A surface crowded with glutamates poses a double problem for a binder: carboxylates are costly to take out of water, yet the nonpolar side chains among them are hard to cover without doing so. Such was the largely helical site on this target, a PTS EIIA type-4 domain-containing protein. The structures and effects described here came from a structure prediction model, not from measurement, and real binding may differ.

Target sequence: MIAILVGSHGNYAKEALKSAEMVIGEQKNTAYFTLTEMMDLSMTIEAAEVAYQSLDKETGTLILTDIVGGTPTNVATVLKKKGKNISLLAGFNMPLLLEALLNREQELEELVVYLKELFEGTLTEII

Starting antibody Fv: VH: QVQLQQSGAELVKPGASVKISCKASGVTFTSLEANWVKQRPGKGLEWIGQIFFFLGITNYNGKFKGKATLTADKSSSTAYMQLSSLSSEDSAVYFCARKILAKGEKPEYYWGQGTSVTVSS VL: DIQMTQTTSSLSASLGDRVTISCRASQDISNYLNWYQQKPDGTVKLLIYYAKKLQSGVPSRFSGSGSGTDYSLTISNLEQEDIATYFCQQLVRSPRTFGGGTKLEIK

Structure prediction before any mutation:
């Protein structure tokens, strides 16, 4: 099962995973890391590495972060360079997270394409 | 073995609507997404849009917004496309192309046999 | 929209030949490209996904190459069943546009 690691400023990643589990039930092989006001880059890297090491990485790891160019994404980039079979998407939302969690039977690269194709439709105006 | 079956050919008048179906059947599988493609004689292939079965999320080619409406029924594993306000430019063969995950396998991409729609005055 | 160009619209070759079909994108598509085969009876199947990955059940004589904006489908050791029209499609963003197709005929 593809591991999913979620990183964010503040509690967004933690609460996003909790909210997703309200919709689809408990999810295994997931973790999060948080940038708090008290953390610098190196502390955030350590937190992310601890979360990453808690995962079963056999079938690959998808990292989801809040903002392109933000510290959580820079931290995730460090992990991606060091690790094996890691994909990184920045700018996730709830529909994307739900679909990522539910479609982990695909290979990692195929899941990434699936999510990128999906993403354009995740924001819908209700008229 | 997963099999796709599209609904049969349609002959319709201008201004009418049609609804084309694309049903997957076979051994245990999970439907991931369905894409719809238009082919007019001598015009190549045009991507119309896609629907993702789990959440019902859709993406449309802007050219087909208002023309095509995509829906899916998870329980029957059937994708639908409704074409509205038909004109002669809508005469074409319409394909569904579906990504489907069979147990213990990689997702595979299957094309339906095509559905011919003819709009005649 | 990302335009996909297959400059060769038709191509003739002999059985056993090696043939290369080109596809060019108007901007970088980062290997998000599929190749499809449409037989004369109208049936379509996926050959190659992610520019280079072979779909299950497709003969190994088919291969994909390229990167950035320039991609190719290569068919080695042509067989009679390879008579078809070949299309590329980009999947990097909507609309998921197709190339104009390359019709392959065998002499």
């Amino acid at each position: 099962m593809i591991a999913i690691l979620v990183g964010s400023h503040g509690n967004y990643a933690k609460e996003a995973l909790k909210s997703a589990e309200m919709v689809i039930g408990e999810q295994k092989n997931t973790a999060y890391f948080t940038l708090t006001e008290m953390m610098d880059l190196s502390m955030t890297i350590e937190a992310a590495e601890v979360a990453y090491q808690s995962l079963d990485k056999e079938t690959g790891t998808l990292i989801l972060t809040d903002i392109v160019g933000g510290t959580p994404t820079n931290v995730a980039t460090v992990l991606k360079k060091k690790g094996k079979n890691i994909s990184l998407l920045a700018g996730f939302n709830m529909p994307l997270l739900l679909e990522a969690l539910l479609n982990r039977e695909q290979e990692l690269e195929e899941l990434v394409v699936y999510l990128k194709e999906l993403f354009e439709g995740t924001l819908t105006e209700i008229i | 073995q997963v099999q796709l079956q599209q609904s049969g050919a349609e002959l319709v008048k201008p201004g009418a609507s049609v609804k084309i179906s694309c049903k997957a059947s076979g051994v245990t599988f999970t439907s991931l997404e369905a894409n719809w493609v238009k082919q007019r004689p001598g015009k190549g292939l045009e991507w119309i849009g896609q629907i993702f079965f789990f959440l019902g999320i859709t993406n449309y080619n802007g050219k087909f917004k208002g023309k095509a409406t995509l829906t899916a029924d998870k329980s029957s594993s059937t994708a639908y496309m409704q074409l509205s306000s038909l004109s002669s430019e809508d005469s074409a063969v319409y394909f569904c192309a579906r990504k489907i995950l069979a147990k213990g396998e990689k997702p595979e991409y299957y094309w339906g046999q095509g559905t011919s729609v003819t709009v005649s005055s | 929209d990302i335009q996909m160009t297959q400059t060769t619209s038709s191509l003739s070759a002999s059985l056993g030949d090696r043939v290369t079909i080109s596809c060019r994108a108007s901007q970088d598509i980062s290997n998000y490209l599929n190749w499809y085969q449409q037989k004369p009876d109208g049936t379509v199947k996926l050959l190659i996904y992610y520019a280079k990955k072979l779909q299950s059940g497709v003969p190994s004589r088919f291969s994909g190459s390229g990167s950035g904006t320039d991609y190719s489908l290569t068919i080695s050791n042509l067989e009679q069943e390879d008579i078809a029209t070949y299309f590329c499609q980009q999947l990097v963003r909507s609309p998921r546009t197709f190339g104009g197709g390359t019709k392959l005929e065998i002499k």

Residues are numbered sequentially along each chain, not by an antibody scheme.

The first mutant, light-chain Tyr49Lys/Lys53Arg, replaced a framework tyrosine hydrogen-bonded to target Glu110 and a CDR-L2 lysine paired with target Glu109. By the model, it was far less likely to bind than the start. No reliable pose emerged to show why, but extra positive charge was evidently not enough.

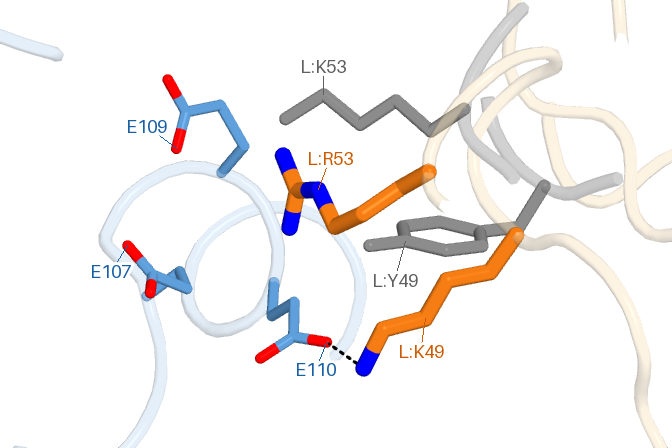
Light-chain Tyr49Lys/Lys53Arg near target Glu107, Glu109 and Glu110, with old side chains gray, new ones orange and target residues blue. Only one of the repeated predictions is pictured each time, with dashes for its possible hydrogen bonds; some don't hold up in repeat predictions, and the text doesn't count them.

Light-chain Ser94Leu removed a CDR-L3 serine that hydrogen-bonded to target Glu120 through both backbone and side chain. The model found this mutant more likely to bind, and it became the running best. Leucine lay against target Glu117 and Glu120, and heavy-chain Gln50 gained a hydrogen bond to Glu117. Covering the glutamates' methylene groups may have been worth more than the serine's polar contacts.

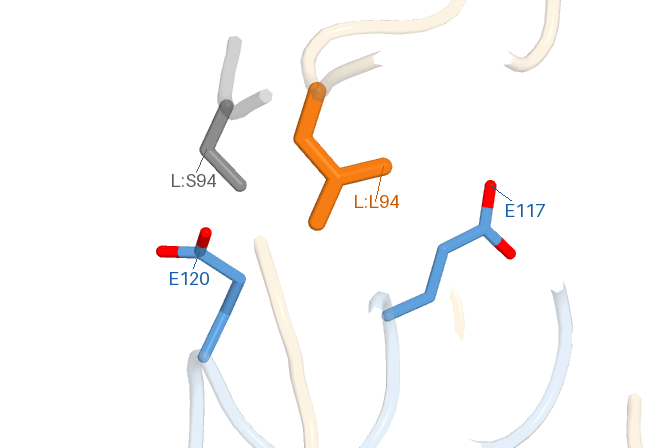
Light-chain Ser94Leu beside target Glu117 and Glu120.

Heavy-chain Leu32Pro/Leu101Arg changed a CDR-H1 leucine touching target Gln106 and a CDR-H3 leucine touching target Glu105. Binding was predicted to be more likely, and both substitutions were carried forward. Proline rested on target Asn103 and Tyr114, while arginine added a salt bridge to Glu105. That charge pair was a plausible source of the gain, though neither substitution was tested alone.

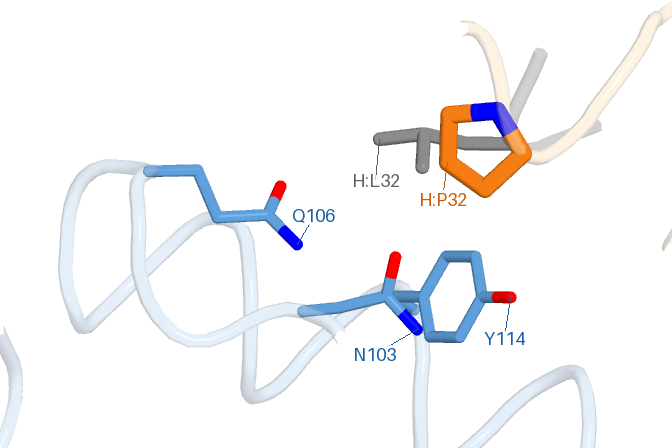
Heavy-chain Leu32Pro with target Asn103, Gln106 and Tyr114.

Heavy-chain Pro32Leu with light-chain Leu94Ala exchanged the proline on target Asn103 and Tyr114 and the leucine on target Glu117 and Glu120. This mutant was far less likely to bind than the running best, according to the model. The restored leucine reached only Tyr114, and alanine scarcely met Glu120, suggesting that lost packing was to blame.

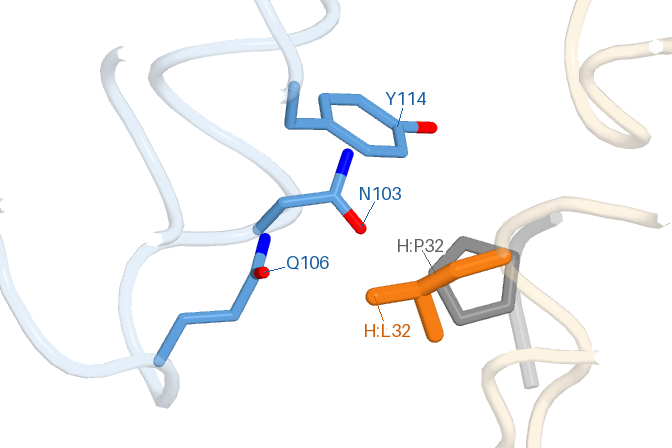
Heavy-chain Pro32Leu with target Asn103, Gln106 and Tyr114.

Heavy-chain Tyr109His altered a CDR-H3 residue that had no steady contact with the target. The modelled chance of binding stayed about the same, and tyrosine was retained. Histidine formed a hydrogen bond to target Glu110, perhaps doing little more for that carboxylate than water would.

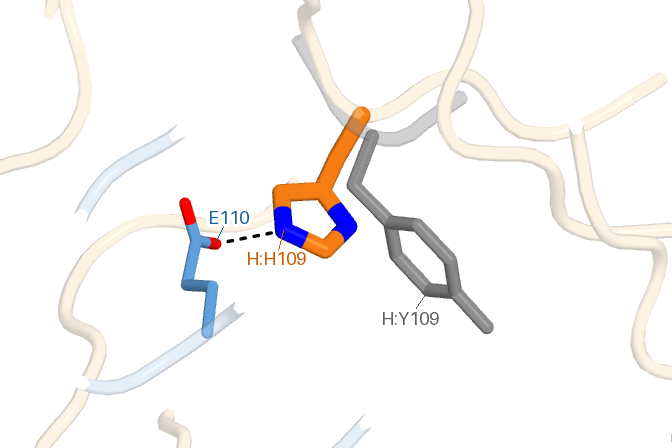
Heavy-chain Tyr109His near target Glu110.

Heavy-chain Arg101Leu with light-chain Leu94Ser reverted the arginine paired with target Glu105 and the leucine covering target Glu117 and Glu120. The model made binding far less likely. Leucine in CDR-H3 only grazed target Asn103 and Gln106, while serine recovered a hydrogen bond to Glu120, apparently a poor exchange for the salt bridge and packing.

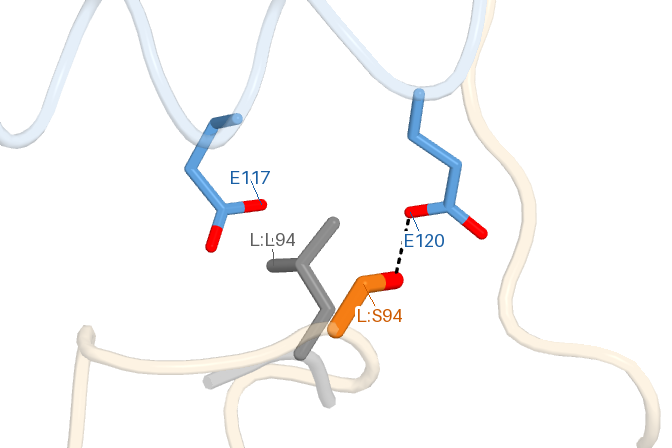
Light-chain Leu94Ser beside target Glu117 and Glu120.

Heavy-chain Phe52Ser/Arg101Asn replaced a CDR-H2 ring seated on target Tyr114, Glu117 and Leu118, along with the partner of target Glu105. The mutant was computed to be less likely to bind. Serine made only glancing contacts and asparagine no steady ones, so the cost could have come from lost nonpolar burial, lost charge pairing or both.

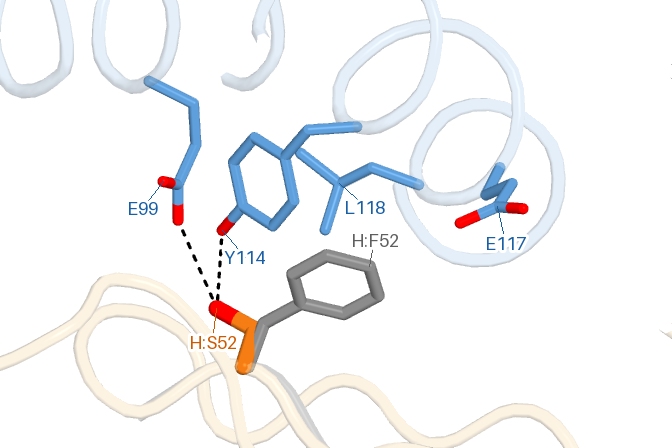
Heavy-chain Phe52Ser among target Glu99, Tyr114, Glu117 and Leu118.

Light-chain Arg96Ser changed the CDR-L3 arginine that formed a salt bridge with target Glu117. Binding became less likely, by the model. Serine made no lasting contact, which probably left Glu117 without a countercharge while the binder's own heavy-chain Glu33 sat close by.

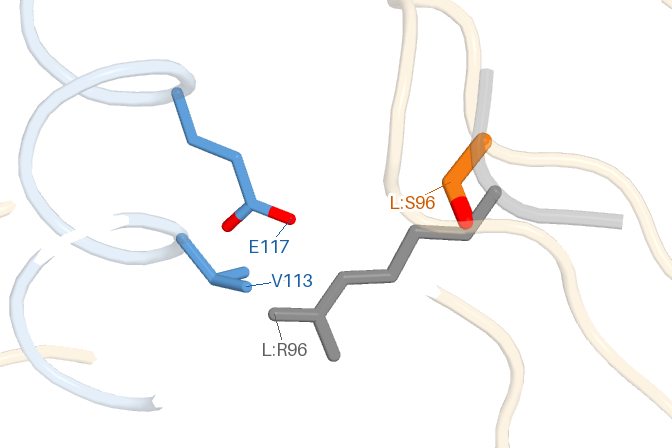
Light-chain Arg96Ser with target Val113 and Glu117.

Light-chain Arg93Lys exchanged a CDR-L3 residue with no regular partner on the target. The prediction was essentially unchanged, and the running best stood. Lysine kept the charge and likewise found no partner.

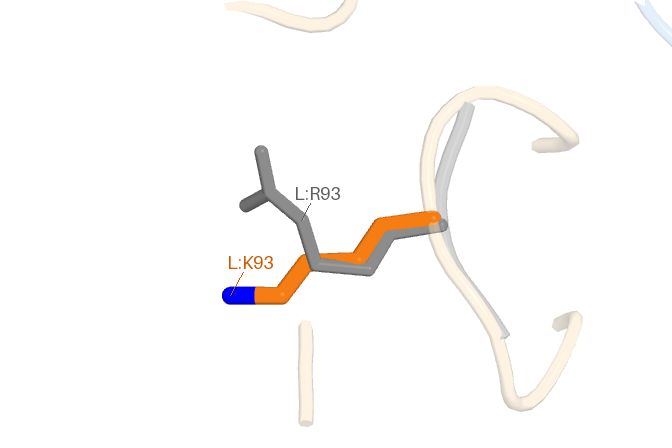
Light-chain Arg93Lys, with no target residue close enough to draw.

Heavy-chain Phe52Asn with light-chain Tyr32Thr replaced the ring on target Tyr114, Glu117 and Leu118 and a CDR-L1 ring on target Val112 and Val113. The model judged this mutant far less likely to bind and could not place it with confidence. Small polar side chains presumably covered these nonpolar patches poorly, but there were no contacts to confirm it.

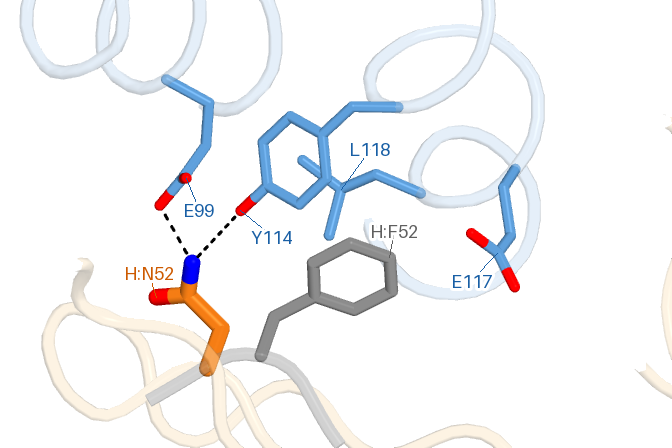
Heavy-chain Phe52Asn with target Glu99, Tyr114, Glu117 and Leu118.

Heavy-chain Glu33Gln/Ala102Pro changed a CDR-H1 glutamate lying on target Tyr114, near the like charge of target Glu117, and a CDR-H3 alanine without steady contacts. The mutant was more likely to bind, by the model, and became the running best. Glutamine stayed on Tyr114 and hydrogen-bonded to Glu117, plausibly turning repulsion into attraction. Proline made no steady contact but might have helped by stiffening the loop.

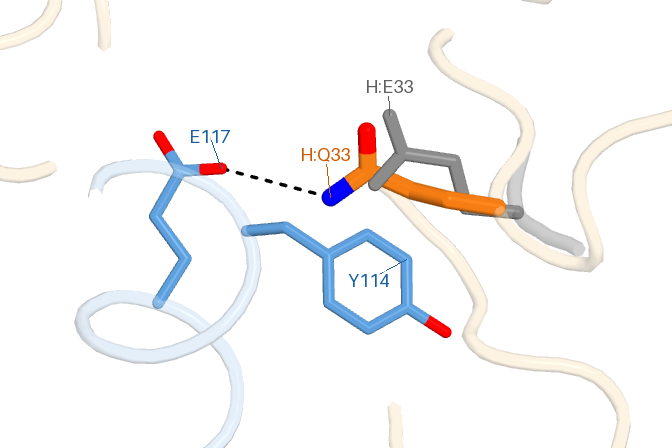
Heavy-chain Glu33Gln beside target Tyr114 and Glu117.

Heavy-chain Ile57Leu with light-chain Leu94Arg altered a CDR-H2 isoleucine spanning target Leu118, Gly121 and Thr122 and the leucine on target Glu117. The predicted likelihood of binding fell sharply. The new leucine missed Thr122, while arginine formed a salt bridge with target Glu120. Shape at one or both positions seemed to matter more than another charge pair.

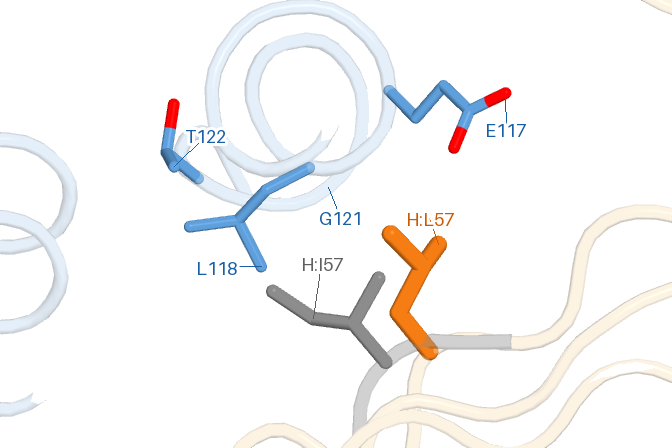
Heavy-chain Ile57Leu among target Glu117, Leu118, Gly121 and Thr122.

Heavy-chain Pro32Leu with light-chain Arg96Ser revisited the proline on target Asn103 and Tyr114 and the arginine paired with target Glu117. The model rated it about as likely to bind as the running best, and it was not kept. Leucine preserved the proline's contacts, and serine again gave up the salt bridge. With heavy-chain residue 33 now neutral, the arginine may have been less necessary. The tolerance of Pro32Leu here also hinted that Leu94Ala had driven the earlier loss when those two were paired.

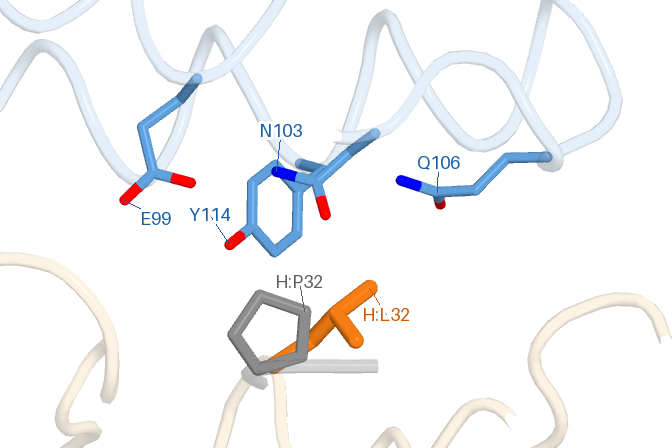
Heavy-chain Pro32Leu with target Glu99, Asn103, Gln106 and Tyr114.

Heavy-chain Pro32Phe/Arg101Leu changed the same proline and the arginine bridging to target Glu105. This mutant came out less likely to bind in the model. Phenylalanine leaned on target Leu102 instead of Asn103 and Tyr114, and leucine held no contact. The missing salt bridge was a likely factor, since the other mutants that gave up this arginine had also lost ground.

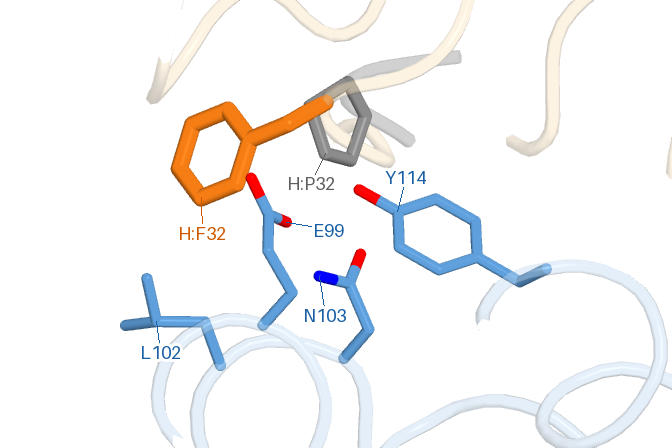
Heavy-chain Pro32Phe with target Glu99, Leu102, Asn103 and Tyr114.

Heavy-chain Lys99Thr with light-chain Lys53Leu replaced a CDR-H3 lysine that touched target Gln106 and paired with target Glu110, and the lysine paired with target Glu109. The computed chance of binding hardly moved, and the lysines stayed. Neither new residue engaged the target, suggesting that these salt bridges added little net benefit.

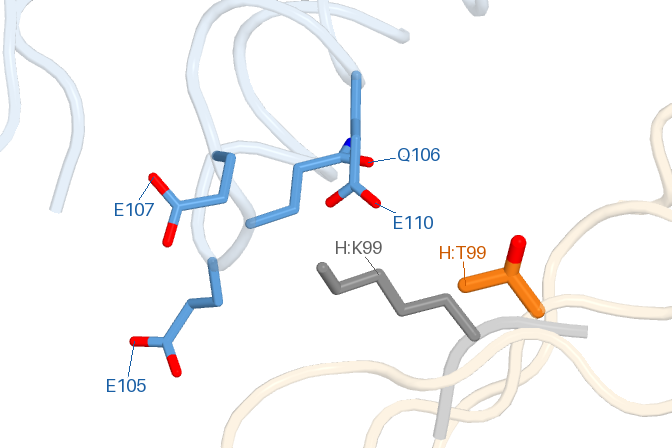
Heavy-chain Lys99Thr near target Glu105, Gln106, Glu107 and Glu110.

Heavy-chain Pro32Tyr/Gln50Asn altered the proline on target Asn103 and Tyr114 and a CDR-H2 glutamine that touched and hydrogen-bonded to target Glu117. Binding was about equally likely by the model, so the running best remained. Tyrosine lay on target Leu102, with a backbone hydrogen bond to Asn103, and asparagine kept the bond to Glu117. Position 32 thus appeared to have room for a ring.

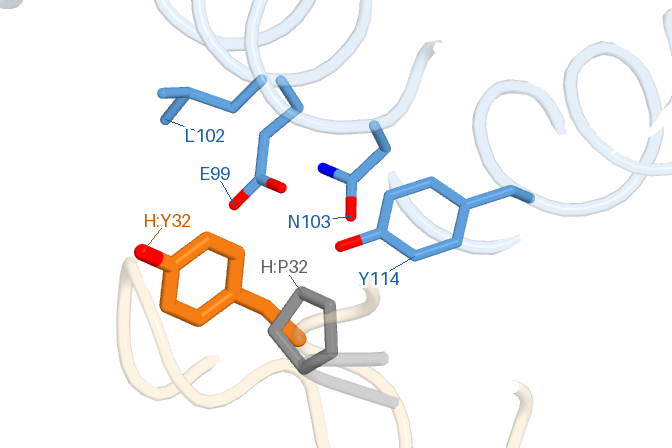
Heavy-chain Pro32Tyr with target Glu99, Leu102, Asn103 and Tyr114.

Light-chain Tyr50Phe/Leu94Met changed a CDR-L2 tyrosine against target Glu109 and the leucine against target Glu117. The model found the mutant far less likely to bind. Both new residues kept those partners, so their own contacts did not explain the drop. Elsewhere, heavy-chain Gln33 lost its bond to Glu117 and heavy-chain Pro32 left target Tyr114, possibly reflecting a shifted fit.

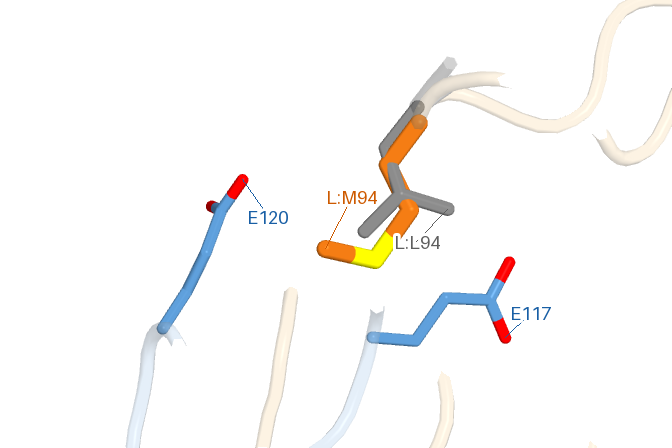
Light-chain Leu94Met beside target Glu117 and Glu120.

The best design overall carried heavy-chain Leu32Pro/Glu33Gln/Leu101Arg/Ala102Pro and light-chain Ser94Leu. By the model it was far more likely to bind than the start, and its interface was predicted with confidence.

Final sequence: VH: QVQLQQSGAELVKPGASVKISCKASGVTFTSPQANWVKQRPGKGLEWIGQIFFFLGITNYNGKFKGKATLTADKSSSTAYMQLSSLSSEDSAVYFCARKIRPKGEKPEYYWGQGTSVTVSS VL: DIQMTQTTSSLSASLGDRVTISCRASQDISNYLNWYQQKPDGTVKLLIYYAKKLQSGVPSRFSGSGSGTDYSLTISNLEQEDIATYFCQQLVRLPRTFGGGTKLEIK

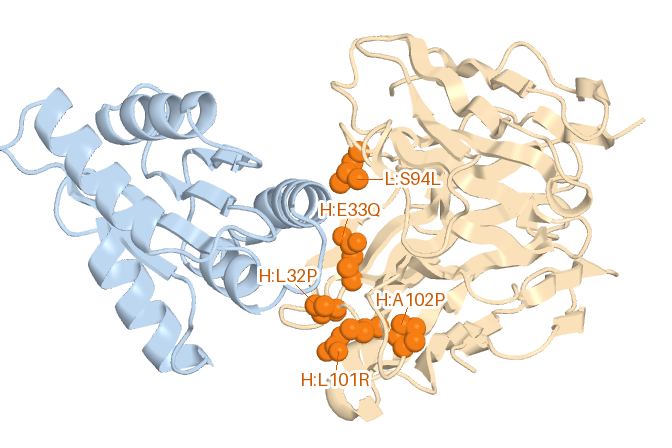
The whole final complex, with the target pale blue, the binder pale orange and side chains that differ from the start as orange spheres.

Taken together, the predictions favored nonpolar cover along the target helix from Val113 to Thr122, with compatible partners around target Glu117. The clearest preference was for leucine at light-chain 94, which helped on its own; mutants bringing in alanine, serine, arginine or methionine there all fared far worse, though each carried a second substitution. Paired substitutions also pointed to keeping rings at heavy-chain 52 and light-chain 32, and perhaps isoleucine at heavy-chain 57 and tyrosine at light-chain 50. Heavy-chain 32 seemed permissive.

For charge, the predictions favored placement over quantity: arginine at heavy-chain 101 for target Glu105, a neutral amide at heavy-chain 33 for target Glu117, and arginine at light-chain 96, at least while heavy-chain 33 was acidic. They argued against setting a carboxylate beside Glu117, trading the contacting rings for small polar residues, or giving up good packing merely to offer this acidic surface another positive charge.